The binder covered a patch of a bacterial replication initiation protein where an exposed β-strand ran beside helices bearing aromatic and acidic side chains. The starting design, a 65-residue minibinder, met this surface with two helices and a short strand.

Target sequence: MKKQTYIVQSNQVVLSKICLSNIYQQRLLNAFIDSISPFLKGKIAQVKDLNDGIHFKEEVEFASTINQAVLFTYRLADIEPNHQNYKRLMAAADKLLTTVISVTSTEGGVFKSPLLQSCHLDPGGSTFQVKISTEAFQFLSDLSKGYSMKSFKTSLHLKTIYSACIYELLCKWRNKNQFQIDVDEIMFISNAPNSYSTNDFKKRVLDAAKKELDASEFADLSFTYEDIKVGRSIKSFKIFIKRTNKDTLETNKLIKQASPRHDFDKEIIDFLNRNDINFNGANRELFKEFFKLNGTNNGLDELEKMKDSAMRNSRNSPQAYMIGAVKKNIIDTLEKREQKAQDELNKKRNSGTKNVQTDILTQLAQQKSGNY

Starting binder: MKELIERFKEESKPLKEEIKEVNRREGIETPDDNTLVYTKKSEDLFAEYFELRAEHKEEIRELRR

A model of the two together, with the target as the first chain:
């Protein structure tokens, strides 16, 4: 089974109904979401900021003071797999420059921003570069309304905007296996022409999307549907989501949930497996803190020393000896950092300069000690 | 406040230099000192950069409480 690459997408994107008119616009948007997806995956793993929402005034102030722009660069072949439609891709970028997002911030009010700030096709014709505004980045990275997982390759190879819109909806509801949606709502979400009858919509959008998803080399989802009638009129559809044999998302989630190995780099997992170091909940959090403080390479060097010491000196359990050594290393490292912070504070007092950063670190160390 | 921003700038500097080097090896130039360039090859370094940025932003928010 070929491994699927899954990207995380904020449900703000789905719920805000950015009115994309063609598949090339959707492919560009997916490239931006793919660029941000590693950050969102890390944010979800921490669970820290999911309910925080959008703080536009605070973010604009912070972004302007750090004065760091990000230029996103993509190879055209990665966005247009047929290599034939660069003119259409640039026309889609032009449209995205005029596409406005609307966001309700936690500070109140509605903010409007273009999705793209600028774009540039390289003179060689092989790459293009985009800037997105700080506001667009906050919009794309806001998880307060939840998130969905979608296959990047499925999204890239869909040929019609209708199929892309239906696929987005399947991804949003994938964990429920089915959902019911009013005809008016699904026609709106898919940007179907107002002139379509319900039967036109079924043939040209639903049946066409099903056919494309069923035939796709990459599609991890497909669907069936039933009409839900009130009297003689179809008022809604019941959509039944089908997982295909190309769906690796649930396997990846189960491995991550059942194994602490997905919390760590491969090199760390390989070391722990070679040495039969078992994780449980407490030990997992202990090793997370240890590697946070020491980094991967230095942490692995220290664990090797601890392993050698445990093999020479342990009377009962080399693993228990190593756990004790890891705890001591964490304590010693924090004490060294506190001492360095105090030494830096003393030097700056003698020079007549005070460092607010040092005061903050001292304050945080005191808070951590007080919580034990 | 200014001290927290300067700390972020110093702590992020090694990451920014590594991003520039990865991109330069791919033939992608950095336009100026105030611009970072995302490429697929530098994606993991950008994930680290954005995580560091979020940690410092949270520290500033906690000071304002």
């Amino acid at each position: 089974m070929k491994k699927q690459t899954y990207i995380v997408q904020s449900n703000q994107v789905v719920l805000s109904k950015i009115c994309l008119s063609n598949i090339y616009q959707q492919r560009l948007l997916n490239a931006f979401i793919d660029s941000i997806s590693p950050f969102l995956k890390g944010k979800i793993a921490q669970v820290k900021d999911l309910n925080d929402g959008i703080h536009f005034k605070e973010e604009v102030e912070f972004a302007s003071t750090i004065n760091q722009a990000v230029l996103f660069t993509y190879r055209l072949a990665d966005i247009e797999p047929n290599h034939q439609n660069y003119k259409r891709l640039m026309a889609a970028a032009d449209k995205l420059l005029t596409t406005v997002i609307s966001v309700t911030s936690t500070e109140g009010g509605v903010f409007k921003s273009p999705l793209l700030q600028s774009c540039h096709l390289d003179p060689g014709g092989s790459t293009f570069q985009v800037k997105i505004s700080t506001e667009a980045f906050q919009f794309l990275s806001d998880l307060s309304k939840g998130y969905s997982m979608k296959s990047f390759k499925t999204s890239l190879h869909l040929k019609t905007i209708y199929s892309a819109c239906i696929y987005e909806l399947l991804c949003k509801w994938r964990n429920k296996n089915q959902f019911q949606i009013d005809v008016d709502e699904i026609m709106f979400i898919s940007n179907a022409p107002n002139s379509y009858s319900t039967n036109d919509f079924k043939k040209r959008v639903l049946d066409a999307a099903k056919k494309e998803l069923d035939a796709s080399e990459f599609a991890d989802l497909s669907f069936t549907y039933e009409d839900i009638k009130v009297g003689r009129s179809i008022k809604s559809f019941k959509i039944f989501i089908k997982r295909t044999n190309k769906d690796t998302l649930e396997t990846n989630k189960l491995i991550k949930q059942a194994s602490p190995r997905h919390d760590f780099d491969k090199e760390i997992i390989d070391f722990l497996n070679r040495n039969d170091i078992n994780f449980n909940g407490a030990n997992r959090e202990l090793f997370k803190e240890f590697f946070k403080l020491n980094g991967t390479n230095n942490g692995l060097d220290e664990l090797e020393k601890m392993k050698d010491s445990a093999m020479r000196n342990s009377r009962n359990s080399p693993q228990a000896y190593m756990i004790g050594a890891v705890k001591k290393n964490i304590i010693d490292t924090l004490e060294k950092r506190e001492q360095k912070a105090q030494d830096e504070l003393n030097k700056k007092r003698n020079s007549g300069t005070k460092n607010v950063q040092t005061d903050i670190l001292t304050q945080l160390a005191q808070q951590k000690s007080g919580n034990y | 406040m200014k001290e927290l921003i300067e700390r972020f700038k110093e702590e992020s500097k090694p990451l920014k230099e590594e991003i520039k080097e990865v991109n330069r090896r791919e033939g992608i130039e950095t336009p100026d000192d105030n611009t970072l360039v995302y490429t697929k090859k530098s994606e993991d370094l950008f994930a680290e950069y954005f995580e560091l940025r979020a940690e410092h932003k949270e520290e500033i928010r906690e000071l304002r409480r």

All structures and outcomes here were inferred from computed predictions, not measured. Each variant carried substitutions in the binder and was compared with the current lead, initially the starting design.

The Glu26→Pro + Val37→Leu variant was predicted to bind less tightly than the current lead. Val37, on the binder's strand, had rested against target Leu71, while Glu26 in the first helix had no lasting partner. The variant could not be placed reliably. Proline may have disturbed the helix, or leucine may have suited the strand less well, but the two effects were not separated.

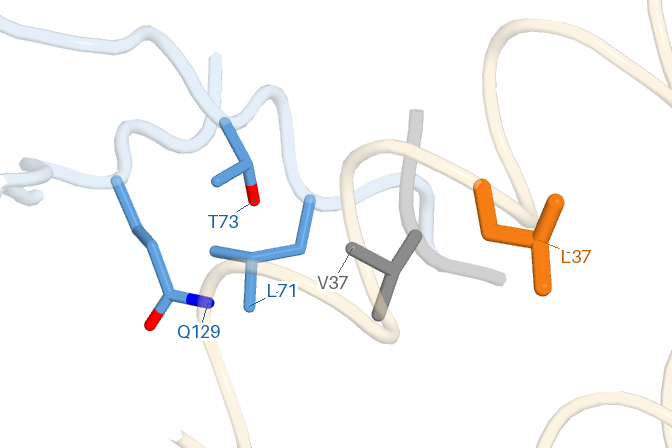
Val37→Leu is overlaid on the earlier pose near target Leu71, Thr73 and Gln129, with the old side chain gray, the new one orange and target residues blue. Throughout, dashed lines are the polar contacts of just the one model drawn; only those that persist from model to model count as bonds in the text.

With Phe50→Ile, the computed result was a loss of binding strength. From the binder's second helix, Phe50 had nestled against target Phe39 and Phe137. No dependable arrangement emerged for isoleucine, which probably lacked the reach and flat face to fill this aromatic site.

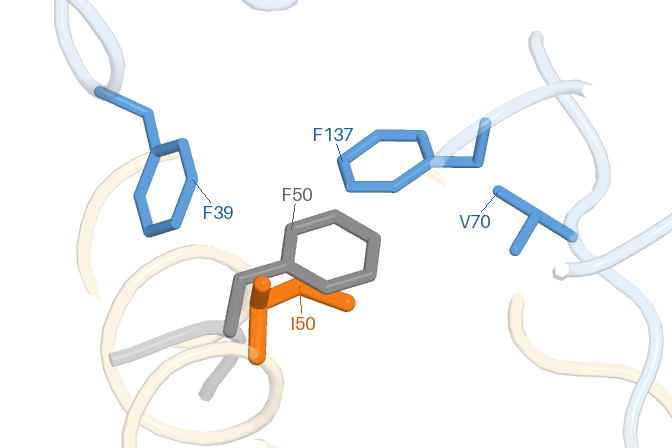
Phe50→Ile is shown with target Phe39, Val70 and Phe137.

Arg61→Tyr left the binder's modelled hold looser. Late in the second helix, the arginine had formed a salt bridge with target Asp52 and lain against His55 and Glu58. The tyrosine variant's position was uncertain, but removing a positive charge beside these acids was a plausible cause.

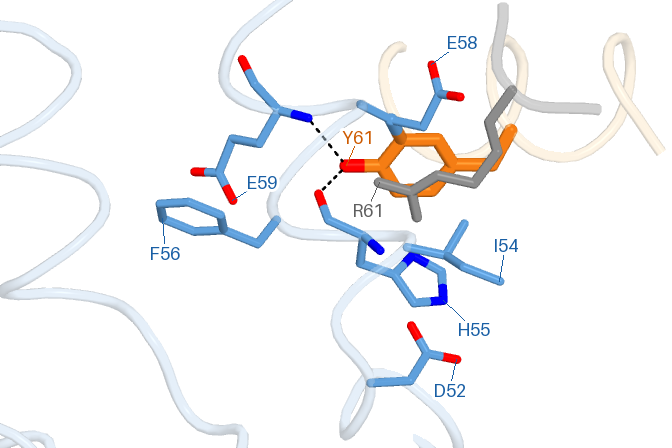
Arg61→Tyr is shown among target Asp52, His55, Glu58 and Glu59.

Per the model, Thr35→Trp probably impaired recognition of the target. This strand threonine had only grazed target Gln68, Ala69 and Leu71, and the variant had no well-defined placement, so the contacts did not explain the loss.

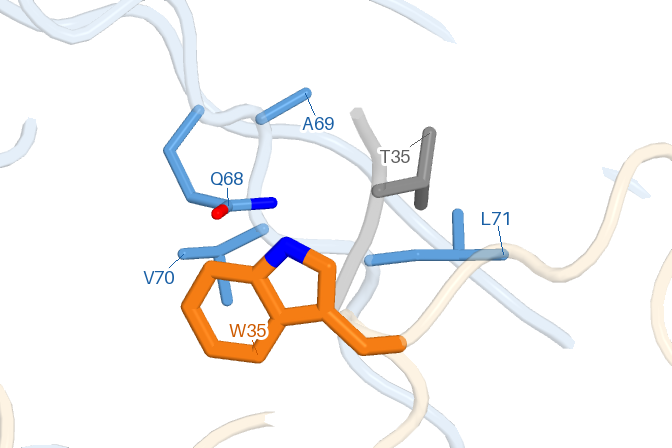
Thr35→Trp is overlaid on the earlier pose beside target Gln68 through Leu71.

The Ile5→Tyr + Lys40→Asn variant was expected to bind more weakly than the current lead. Ile5, in the first helix, had fitted against target Phe62, Thr65 and Ile66, whereas the binder's loop residue Lys40 had made no consistent contact. No trustworthy complex resulted. Tyrosine may have been too bulky, though the asparagine could also have contributed.

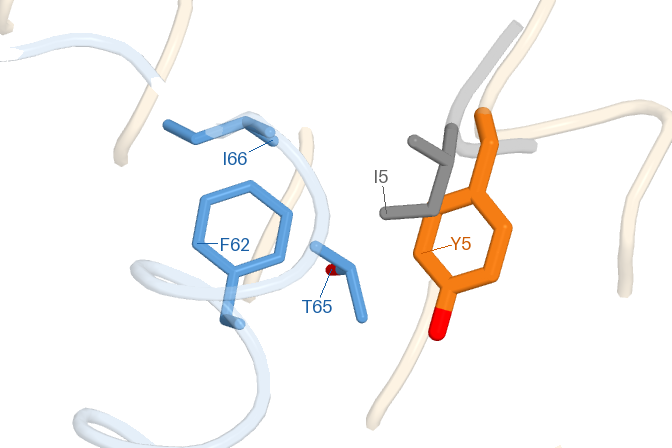
Ile5→Tyr is superimposed on the earlier pose with target Phe62, Thr65 and Ile66.

When the binder took on Leu4→His + Phe8→Met, predicted binding fell. Both positions lay in the first helix, where Phe8 had touched target Ile66 and Leu4 had lacked a regular target partner. The new contacts were unresolved, and either substitution might have unsettled the packing of this helix.

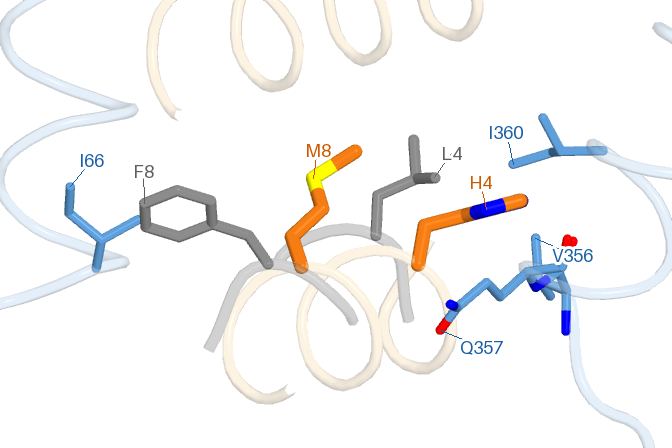
Leu4→His + Phe8→Met is overlaid on the earlier pose with target Ile66, Val356, Gln357 and Ile360.

Glu43→Asp loosened the computed grip on the target. The glutamate, early in the second helix, had leaned on target Pro38, and the variant could not be positioned with confidence. Aspartate kept the charge but was a methylene shorter, suggesting that reach mattered here.

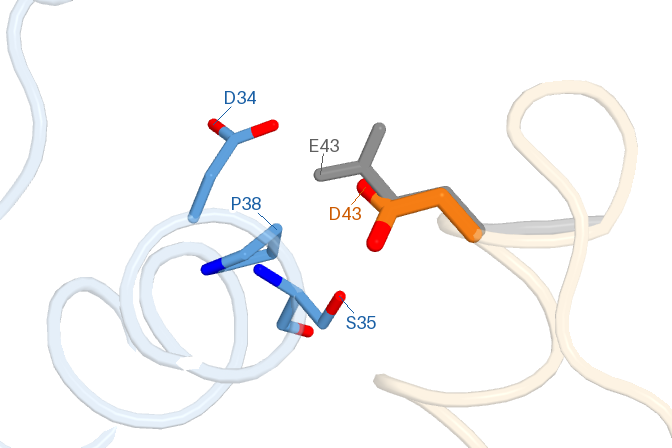
Glu43→Asp is set on the earlier pose near target Asp34, Ser35 and Pro38.

According to the model, Lys40→Arg + Lys57→Arg probably enhanced recognition greatly, and this variant became the current lead. Where the loop lysine had been unengaged, Arg40 formed a salt bridge with target Asp34. In the second helix, Arg57 preserved the lysine's bridge to target Glu59 and its packing against Phe62, and also reached Asp52. The binder shifted, bringing its Lys16 against target Gln68 and its Phe50 against target Phe72, while its Tyr38 gained a backbone hydrogen bond to target Thr73. Arginine's long reach and broad charged group likely suited these acidic sites, although neither substitution could be credited alone.

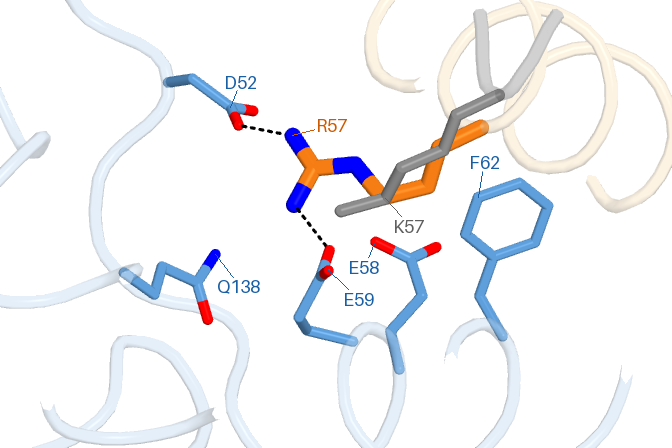
Lys57→Arg is shown with target Asp52, Glu58, Glu59 and Phe62.

Taken alone, Leu36→Phe was predicted to make binding far weaker than in the current lead. Leu36 had sat against target Gln68 while its backbone paired with Ala69 and Leu71, joining the binder's strand to the target's. The variant found no convincing fit, perhaps because the larger ring crowded that pairing.

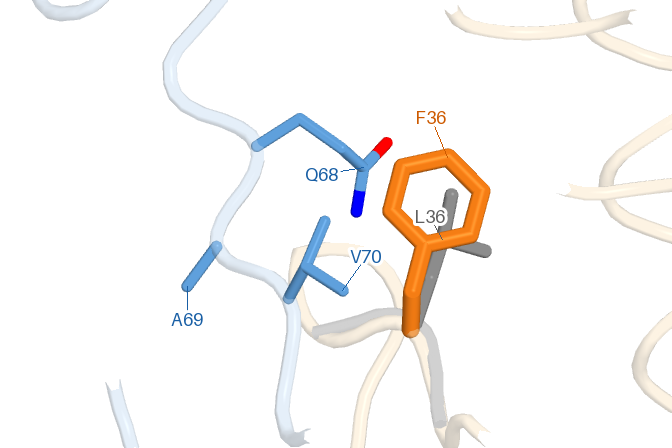
Leu36→Phe is overlaid on the earlier pose beside target Gln68, Ala69 and Val70.

With Asn34→Val, the result was a large loss of modelled binding. In the loop leading into the binder's strand, Asn34 had hydrogen-bonded through its backbone to target Gln68 and Ala69. The valine complex was poorly defined. Asparagine tolerates backbone angles that β-branched residues resist, so the loop may have lost its shape.

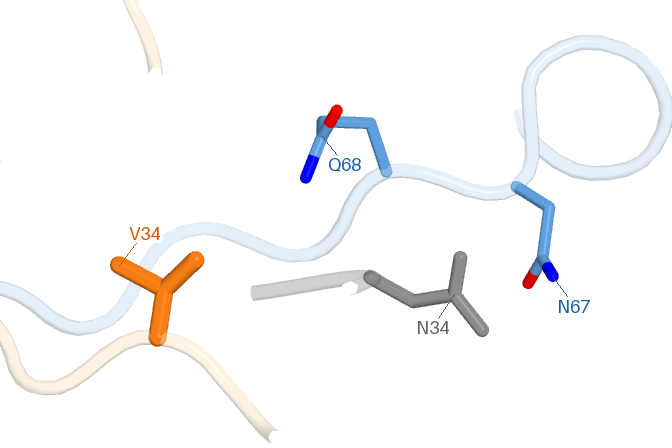
Asn34→Val is superimposed on the earlier pose near target Asn67 and Gln68.

Glu43→Gln tightened the predicted hold and was carried forward. In the current lead, Glu43 had touched target Pro38 but lain near the like charge of Asp34. Glutamine retained the proline contact and hydrogen-bonded to the backbone of that aspartate. Together with the earlier Glu43→Asp result, this suggested that the site favored glutamate's length without its charge.

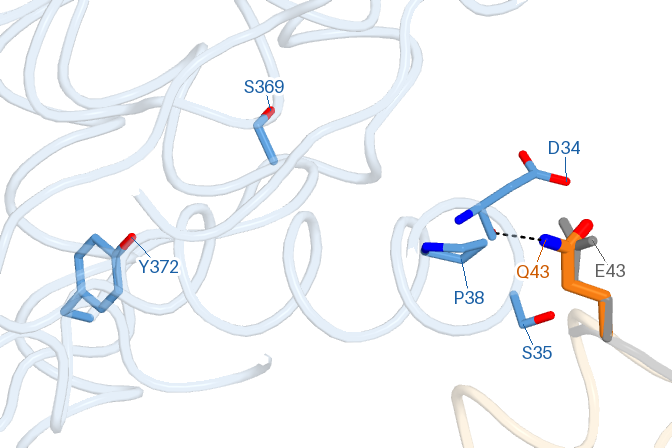
Glu43→Gln is shown with target Asp34, Ser35 and Pro38.

In the model, Arg57→Glu probably impaired recognition severely. Arg57 had by then been bridging target Asp52, Glu58 and Glu59 while resting on Phe62. No reliable binding mode remained, most likely because the reversed charge was repelled by this acidic cluster.

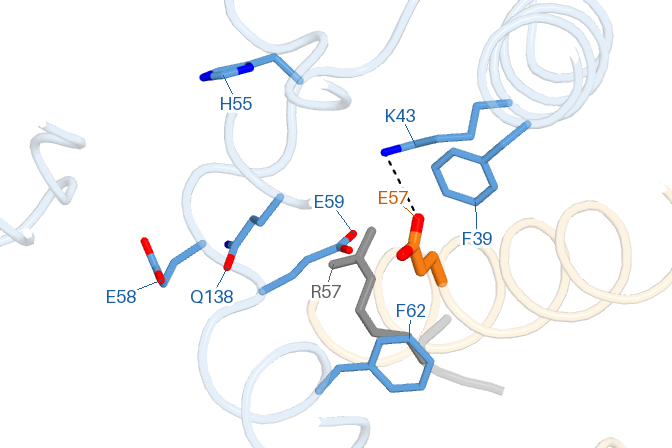
Arg57→Glu is shown among target His55, Glu58, Glu59 and Phe62.

The Asn34→Asp variant was computed to bind far less tightly than the current lead. The loop's backbone bonds to target Gln68 and Ala69 could no longer be traced with any certainty. Aspartate is close to asparagine in shape, so branching could not explain both losses at this position. The neutral amide itself may have supported the loop, though the contacts did not show how.

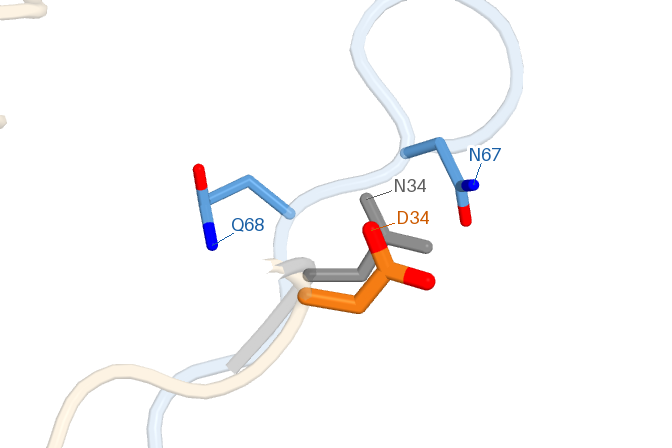
Asn34→Asp is overlaid on the earlier pose near target Asn67 and Gln68.

When the binder took on Leu36→Ile + Phe46→Ile, expected binding dropped sharply. Leu36 had paired with the target's strand, and Phe46, from the second helix, had covered target Val70 on that same strand. The variant's placement was unclear. Altered branching at the former position or loss of the ring at the latter could have been responsible.

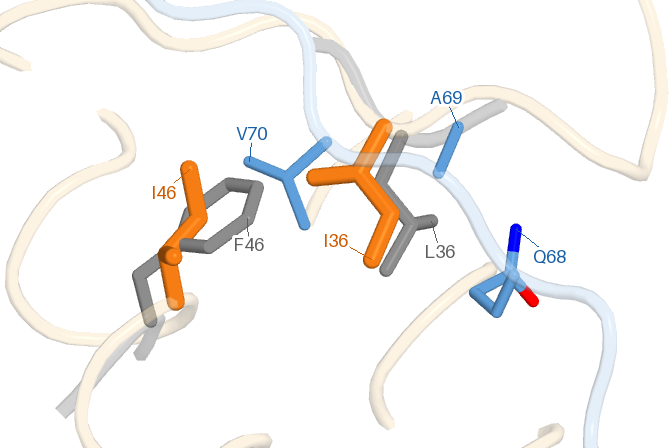
Leu36→Ile + Phe46→Ile is set on the earlier pose beside target Gln68, Ala69 and Val70.

Ala54→Glu left the modelled hold tighter and was kept. The alanine, in the second helix, had scarcely reached target Phe39, whereas glutamate lay against the ring. Meanwhile, binder Arg57 lost its salt bridge to target Asp52. The longer side chain's packing may have outweighed that loss, but the contacts explained the gain only in part.

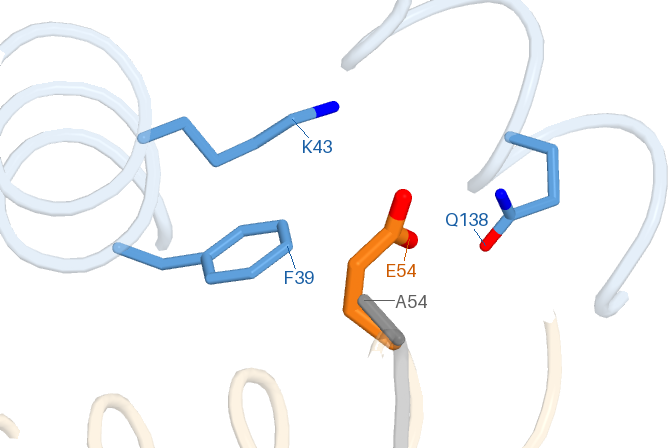
Ala54→Glu is shown with target Phe39, Lys43 and Gln138.

The best design overall carried Lys40→Arg + Glu43→Gln + Ala54→Glu + Lys57→Arg. It had a confidently modelled interface and was predicted to bind far better than the starting design.

Final binder: MKELIERFKEESKPLKEEIKEVNRREGIETPDDNTLVYTRKSQDLFAEYFELREEHREEIRELRR

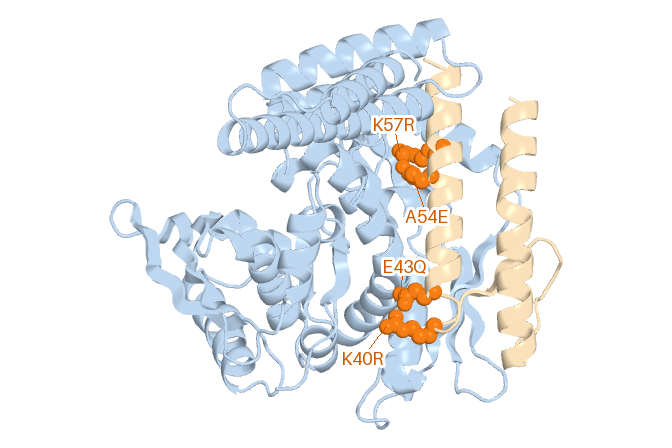
The whole final complex is shown with the target pale blue, the binder pale orange and the side chains that differ from the start as orange spheres.

The predictions favored a binder whose residues 34 to 38 paired backbone to backbone with target Ala69, Leu71 and Thr73, keeping asparagine at 34 and leucine at 36. Alongside, they favored the binder's aromatic Phe50 against target Phe39, Phe72 and Phe137. Binder Ile5, Phe8, Val37 and Phe46 supplied further hydrophobic contacts, though none was tested alone.

Toward target Asp52, Glu58 and Glu59, the preference was for positive side chains at binder positions 57 and 61. Near target Asp34 it was for neutral glutamine at 43 and possibly arginine at 40, and beside target Phe39, for glutamate over alanine at 54. The predictions argued against large rings at binder positions 35 and 36, valine or aspartate at 34, an acid at 43 or 57, isoleucine at 50 and tyrosine at 61.